# Side-chain replacements in a minibinder for a histidine kinase

The target is a bacterial histidine kinase, or possibly one domain of it. The site is mostly helical, mixing hydrophobic and charged side chains, and includes part of a strand.

Target sequence: MLRVLLVDNHAERAAPLTQLLSDAGYNVIGRLSDTANLHDAVSALQPDVVIIDTESPSRDTLEHLIVMNSNAPRPIVMFTHDGDRDKIREATKAGVSAYVVGGLAGDRLRPIMDAAIARFEEFKSLRLELNEANSKLSERKVVEKAKGLLMKQRGISEDEAYGMLRNMAMKQNIRLATLAEQVVQAAKLLF

The starting design is a 64-residue minibinder with two helices: SREALEFMLKLLRETAAPFFANFDFLKEVFKNDKDMLARVLRLEKRASAFFKANDAYLQYMIRQ

Computed backbone of the complex, before any changes:
Amino acid sequence: MLRVLLVDNHAERAAPLTQLLSDAGYNVIGRLSDTANLHDAVSALQPDVVIIDTESPSRDTLEHLIVMNSNAPRPIVMFTHDGDRDKIREATKAGVSAYVVGGLAGDRLRPIMDAAIARFEEFKSLRLELNEANSKLSERKVVEKAKGLLMKQRGISEDEAYGMLRNMAMKQNIRLATLAEQVVQAAKLLF
Amino acid sequence: SREALEFMLKLLRETAAPFFANFDFLKEVFKNDKDMLARVLRLEKRASAFFKANDAYLQYMIRQ
């Protein structure tokens, strides 16, 4: 059962919205009247998803989402009546996983939520793997630089320099790229 | 509304463009590294499927 943090600035809708979510099989573990304490609430409650139901997202709302997503990114589903292009762009940059114009409807809630959560998880996975591939490129470059420095300083072959780096990294129980960075930084300090 | 959906489609495509530019770059850099090239190609296939599915969904919603 997914744990939901509900943000809704209309107190008269809180009970109907909570019941709607409960009937759809969600566990509403908290409710906020605005986003001012969102970061603290997410930290304390550890929700699986955040639902924001608002007529229009304010600048403060969007800024609070940026803070939350910088520390503990979560799927965010925003139900709103504001289709303004600048608001949609800002919400997307703030990390909103689904921006739904037309309000919250019970018969479409479950498909919207499931799609939003699935999109968040797949995009997060894609981004992490892409970042990992880019890190491998950077690691290769720093290892090549460290090899070159050792070859020059010690008058040794490339194979010997690589062997030295690998053996030192193994003995220190650190990654080869981490050791290579240390070698490059040490060379800067000595020269 | 249709205008909002059309704009969301535009944003999706703007998000996708740098993803695929990065894949083209990584494929060239790793072209002689069989293991890394295979990883980049698999990741590109997953990303293509993701963006195509979301693009198709938004186009379907626009026609509703």

Every structure and binding outcome described here is computed rather than measured. Each candidate makes one replacement in the working design, the best design up to that point. Residues cited with numbers up to 64 are the binder's, and those with higher numbers are the target's.

## Leu58→Phe

Before Leu58→Phe goes on the order sheet, does it hurt binding?

No, it is predicted to help. In helix 2, Leu58 makes no consistent target contact, whereas phenylalanine just grazes the target's Arg119. Elsewhere, Asn54 gains a hydrogen bond to Arg119, Tyr57 meets Ala115, and Ala4 meets Val101. The ring may help more by settling the binder's position than through its own contact. Phe58 is kept.

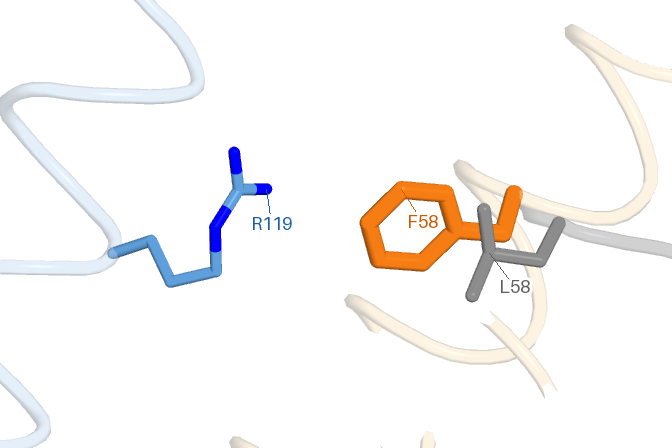
Leu58→Phe is shown beside target Arg119, with the old side chain gray, the new one orange and the target's residues blue. Only one of the repeated predictions is pictured each time, with dashes for its possible hydrogen bonds; the text follows the consensus of the predictions, so the two can differ.

## Tyr57→Ile

Would Tyr57→Ile count as affinity maturation?

No, it erodes predicted affinity. Tyr57, in helix 2, rests on the target's Ala115, while isoleucine finds no lasting partner. Leu26 picks up target Asn134, but Ala4 leaves Val101 and Asn54 loses its hydrogen bond to Arg119. The shorter, branched side chain probably lacks an aromatic ring's reach. Tyr57 stays.

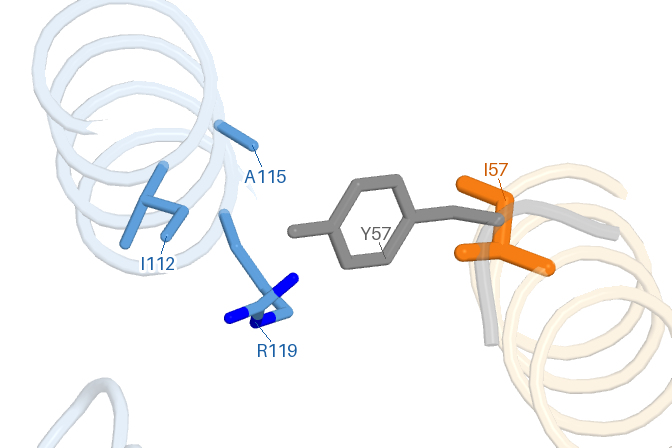
Tyr57→Ile is shown with target Ile112, Ala115 and Arg119.

## Ala4→Leu

Would Ala4→Leu make the binder better?

Probably not; predicted binding looks far worse. Ala4, early in helix 1, sets its methyl group against the target's Val101. With leucine the binder cannot be placed reliably, so crowding is a plausible but unconfirmed cause. Ala4 stays.

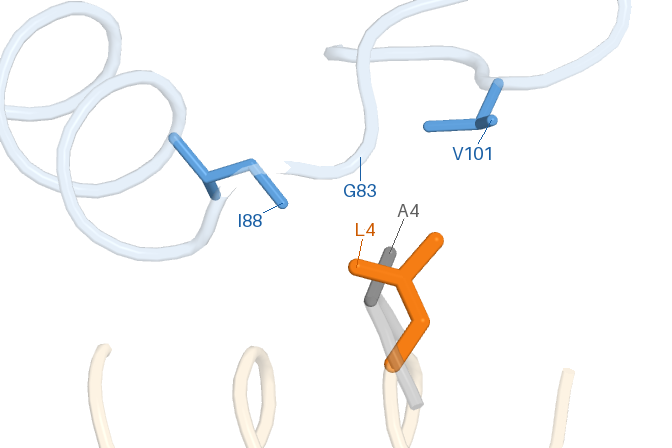
Ala4→Leu is shown with target Gly83, Ile88 and Val101.

## Ala4→Gly

True or false: would the Ala4→Gly candidate outperform the working design?

False, it is predicted to fall far short. Glycine removes the methyl group that touches target Val101, and no dependable binding arrangement emerges. Lost packing and a floppier helix could both contribute. Alanine remains, apparently well sized for this spot.

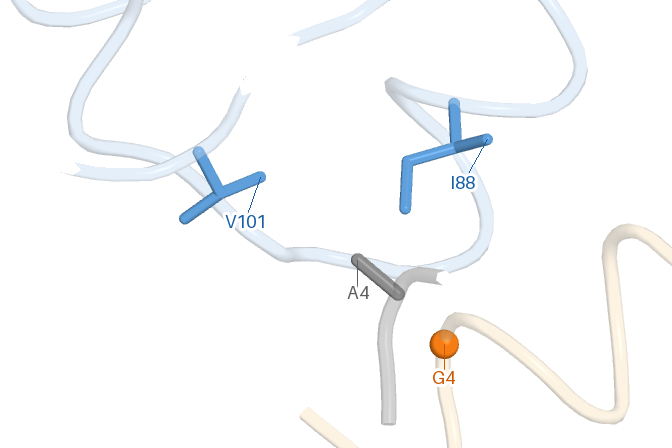
Ala4→Gly is shown with target Ile88 and Val101.

## Phe50→Leu

If I order Phe50→Leu, will binding suffer?

Yes, severely, according to the prediction. Phe50, in helix 2, lies against the target's Arg119, Glu122, Phe123 and Leu126. The leucine candidate yields no trustworthy complex to inspect, but a smaller side chain may be unable to cover this broad patch. Phe50 stays.

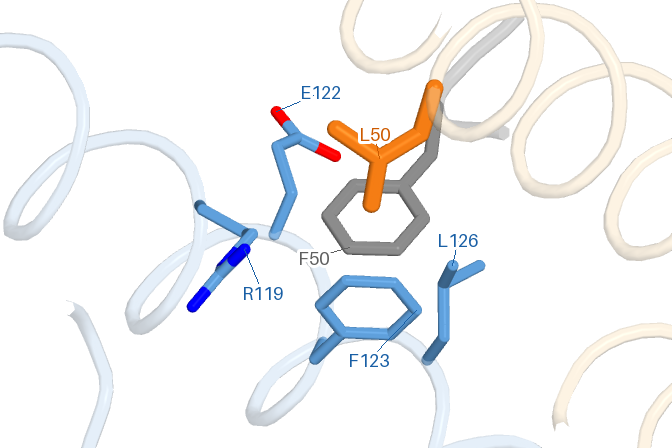
Phe50→Leu is shown with target Arg119, Glu122, Phe123 and Leu126.

## Met8→Gln

Is Met8→Gln an affinity-maturing replacement?

Yes, predicted affinity rises greatly. Met8, in helix 1, leans on the target's strand residue Tyr99. Glutamine keeps that contact, reaches Ile88 and hydrogen-bonds to the Tyr99 backbone. Farther along the helix, Asn22 gains a hydrogen bond to target Asn134. Glutamine probably suits the site because it combines a similar length with an amide that can pair with exposed backbone. Gln8 joins Phe58 in the working design.

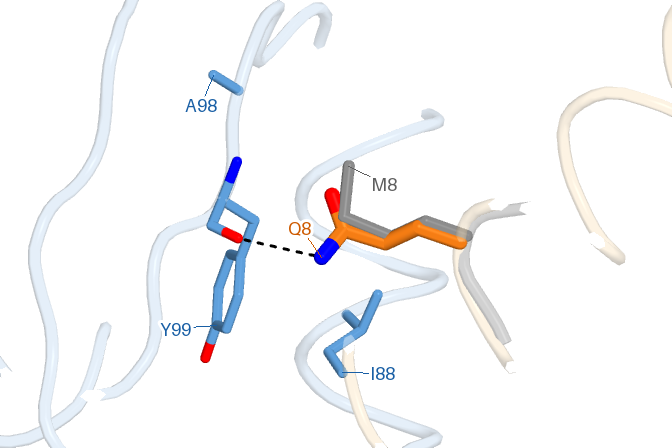
Met8→Gln is shown with target Ile88, Ala98 and Tyr99.

## Val29→Leu

Would Val29→Leu improve the binder?

Probably not; modelled binding looks unchanged. Late in helix 1, Val29 touches the target's Leu137, and leucine extends to Lys136 and Arg140 as well. However, neighbouring Phe30 loses Leu137 and Arg140, and Asp33 loses its salt bridge to Arg140. The gains and losses seem to cancel, and leucine is not adopted.

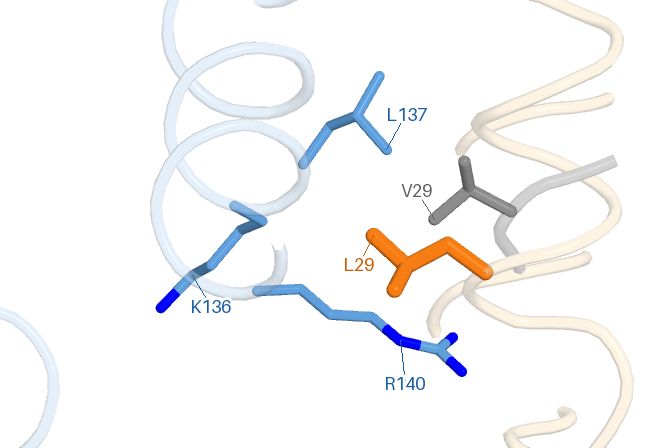
Val29→Leu is shown with target Lys136, Leu137 and Arg140.

## Phe30→Tyr

Is it true that Phe30→Tyr would beat the working design?

No, the two are predicted to tie. Phe30, near the end of helix 1, contacts the target's Lys136, Leu137 and Arg140. Tyrosine gives up Lys136 but hydrogen-bonds to the backbone of Ala133 and Leu137. Those bonds may only repay the cost of taking a hydroxyl out of water. Phe30 stays.

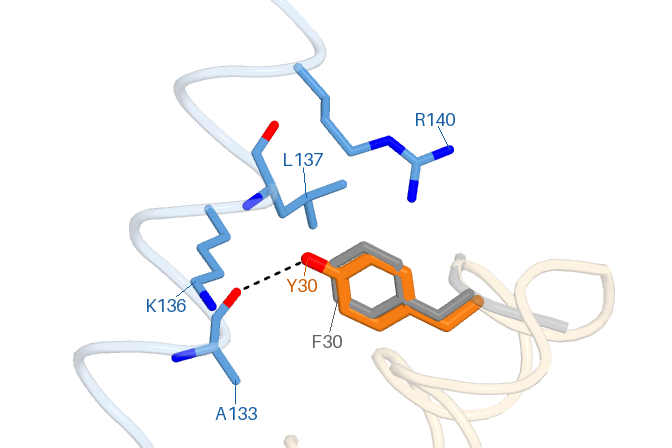
Phe30→Tyr is shown with target Ala133, Lys136, Leu137 and Arg140.

## Phe50→Leu alongside Gln8

Before I order Phe50→Leu with Gln8 now in place, does it hurt binding?

Yes, predicted binding suffers badly. Leucine holds on to target Glu122 and Phe123 but loses Arg119 and Leu126. In helix 1, Phe7 leaves Arg89 and Thr15 leaves Phe123, while Arg39 in helix 2 gains a salt bridge to Glu129 but nears the like-charged Lys136. The ring appears to anchor more than its own patch, and it stays.

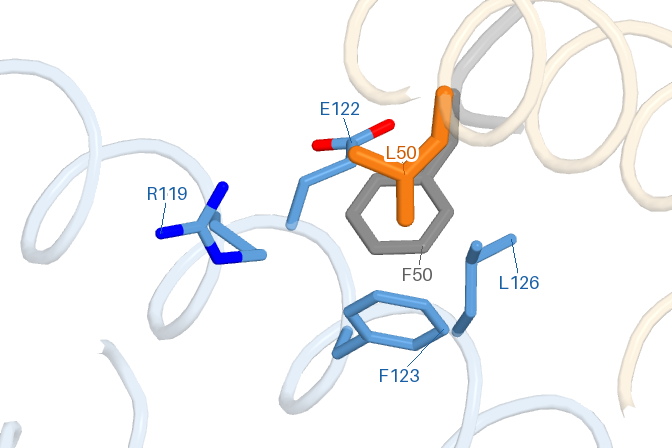
Phe50→Leu is shown among target Arg119, Glu122, Phe123 and Leu126.

## Asn22→Leu

Would Asn22→Leu mature the binder's affinity?

No, computed affinity drops sharply. Asn22, in helix 1, touches the target's Leu130 and hydrogen-bonds to Asn134, and leucine keeps only the Leu130 contact. Nearby, Phe19 loses Leu126 and Phe23 loses Leu130, so disturbed aromatic packing may matter more than the missing bond. Asn22 stays.

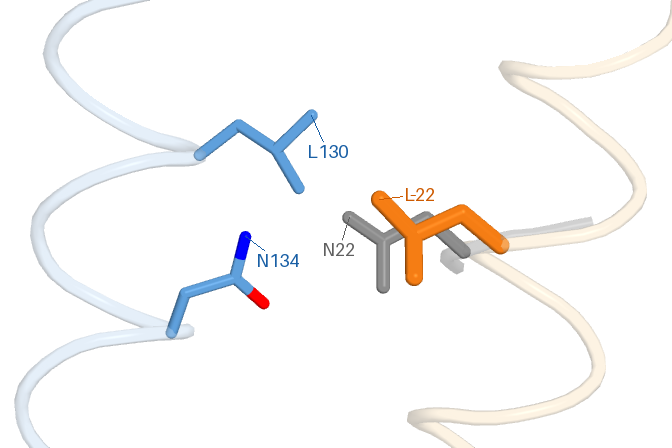
Asn22→Leu is shown with target Leu130 and Asn134.

## Tyr57→Trp

Would Tyr57→Trp give a better binder?

Probably not; the prediction is about the same. Tryptophan keeps tyrosine's contact with target Ala115 and adds Ile112, while distant Asn22 loses its hydrogen bond to Asn134. Either aromatic ring seems to supply the reach that isoleucine lacks. Tyr57 stays.

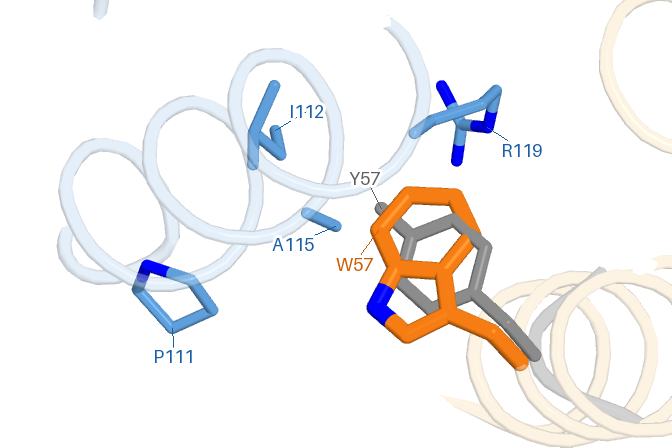
Tyr57→Trp is shown with target Pro111, Ile112, Ala115 and Arg119.

## Met61→Glu

True or false: would Met61→Glu bind better than the working design?

False, a tie is expected. Met61, late in helix 2, lies against the target's Arg108 and Ile112. Glutamate exchanges that packing for a salt bridge to Arg108, and the binder's Gln64 loses touch with the same arginine. The trade appears even, and Met61 stays.

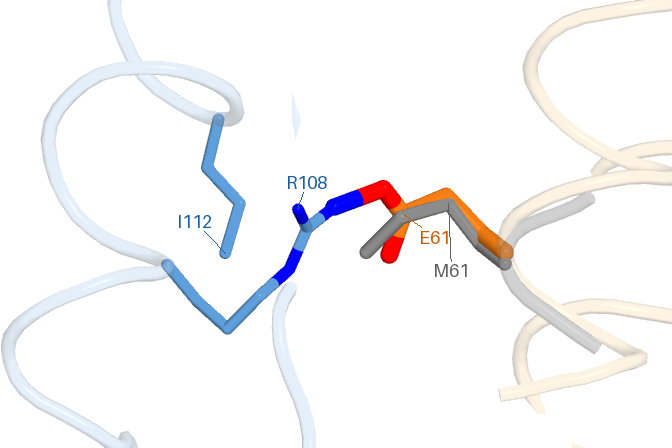
Met61→Glu is shown with target Arg108 and Ile112.

## Leu11→His

Would putting Leu11→His on the order sheet cost any binding?

No, it is predicted to be essentially neutral. Leu11, in helix 1, contacts the target's Ile88 and Arg89, whereas the more polar histidine meets Thr92. Its neighbours rearrange: Ala4 moves from Val101 to Ile88, Ser1 loses its backbone hydrogen bond with Val101, and Gln8 leaves Ile88 but bonds to the Ser97 backbone. These shifts may offset one another. Leu11 stays.

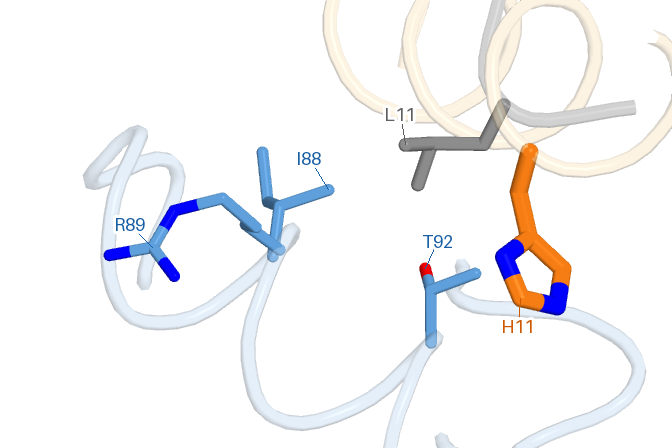
Leu11→His is shown with target Ile88, Arg89 and Thr92.

## Ala47→Glu

Does Ala47→Glu qualify as affinity-maturing?

No, it greatly erodes predicted affinity. Ala47, in helix 2, sits against the target's Leu126. With glutamate the binder's placement becomes uncertain, plausibly because a larger, charged group fits poorly into a close hydrophobic contact. Ala47 stays.

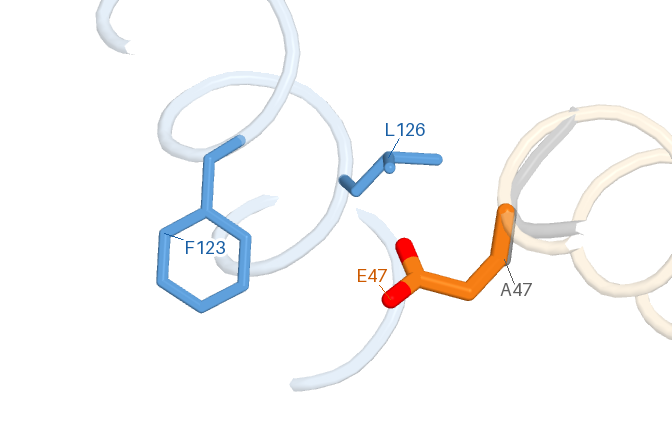
The Ala47→Glu candidate is laid onto the earlier design's pose, beside target Phe123 and Leu126.

## Val29→Gly

Would Val29→Gly make the binder better?

Probably, yes; predicted binding improves. Valine rests on the target's Leu137, which glycine only brushes. Thr15 loses Phe123, Phe19 loses Arg127, Asn22 loses its hydrogen bond to Asn134, and Arg39 approaches the like-charged Lys136. These contacts do not explain the gain. Gly29 is kept.

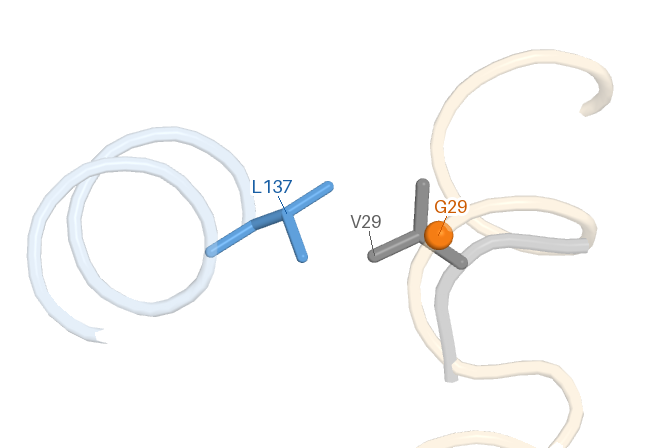
Val29→Gly is shown with target Leu137.

## The resulting design

The best design overall carries Met8→Gln, Val29→Gly and Leu58→Phe. Its interface is modelled with confidence, and it is predicted to bind far better than the start.

Final sequence: SREALEFQLKLLRETAAPFFANFDFLKEGFKNDKDMLARVLRLEKRASAFFKANDAYFQYMIRQ

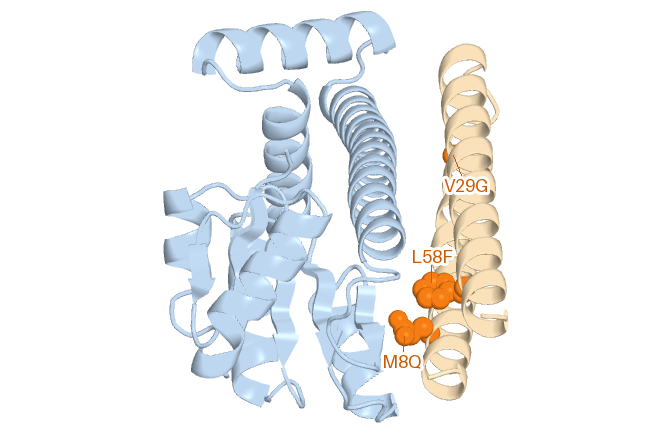
The whole final complex is shown with the target pale blue, the binder pale orange and the side chains that differ from the start as orange spheres.

## What does this target want from a binder?

The predictions favor an aromatic anchor at binder position 50, spanning target Arg119, Glu122, Phe123 and Leu126, supported by tyrosine or tryptophan at 57 and phenylalanine at 58. They favor alanine at 4 and 47, against Val101 and Leu126, glutamine at 8 to bond with the Tyr99 backbone, and asparagine at 22 beside Leu130. Glycine does best of the residues tried at 29, for unclear reasons.

The modelled interface also includes packing by Phe7 and Phe19 and salt bridges from Glu14, Asp33 and Arg46, though no candidate replaces these. Positions 11, 30 and 61 tolerate the alternatives tried, without benefit.

The predictions argue against leucine at 22 or 50, isoleucine at 57, glutamate at 47, and either enlarging or removing the side chain at 4. Extra contacts alone are a poor guide, since a replacement can gain them while its neighbours lose theirs.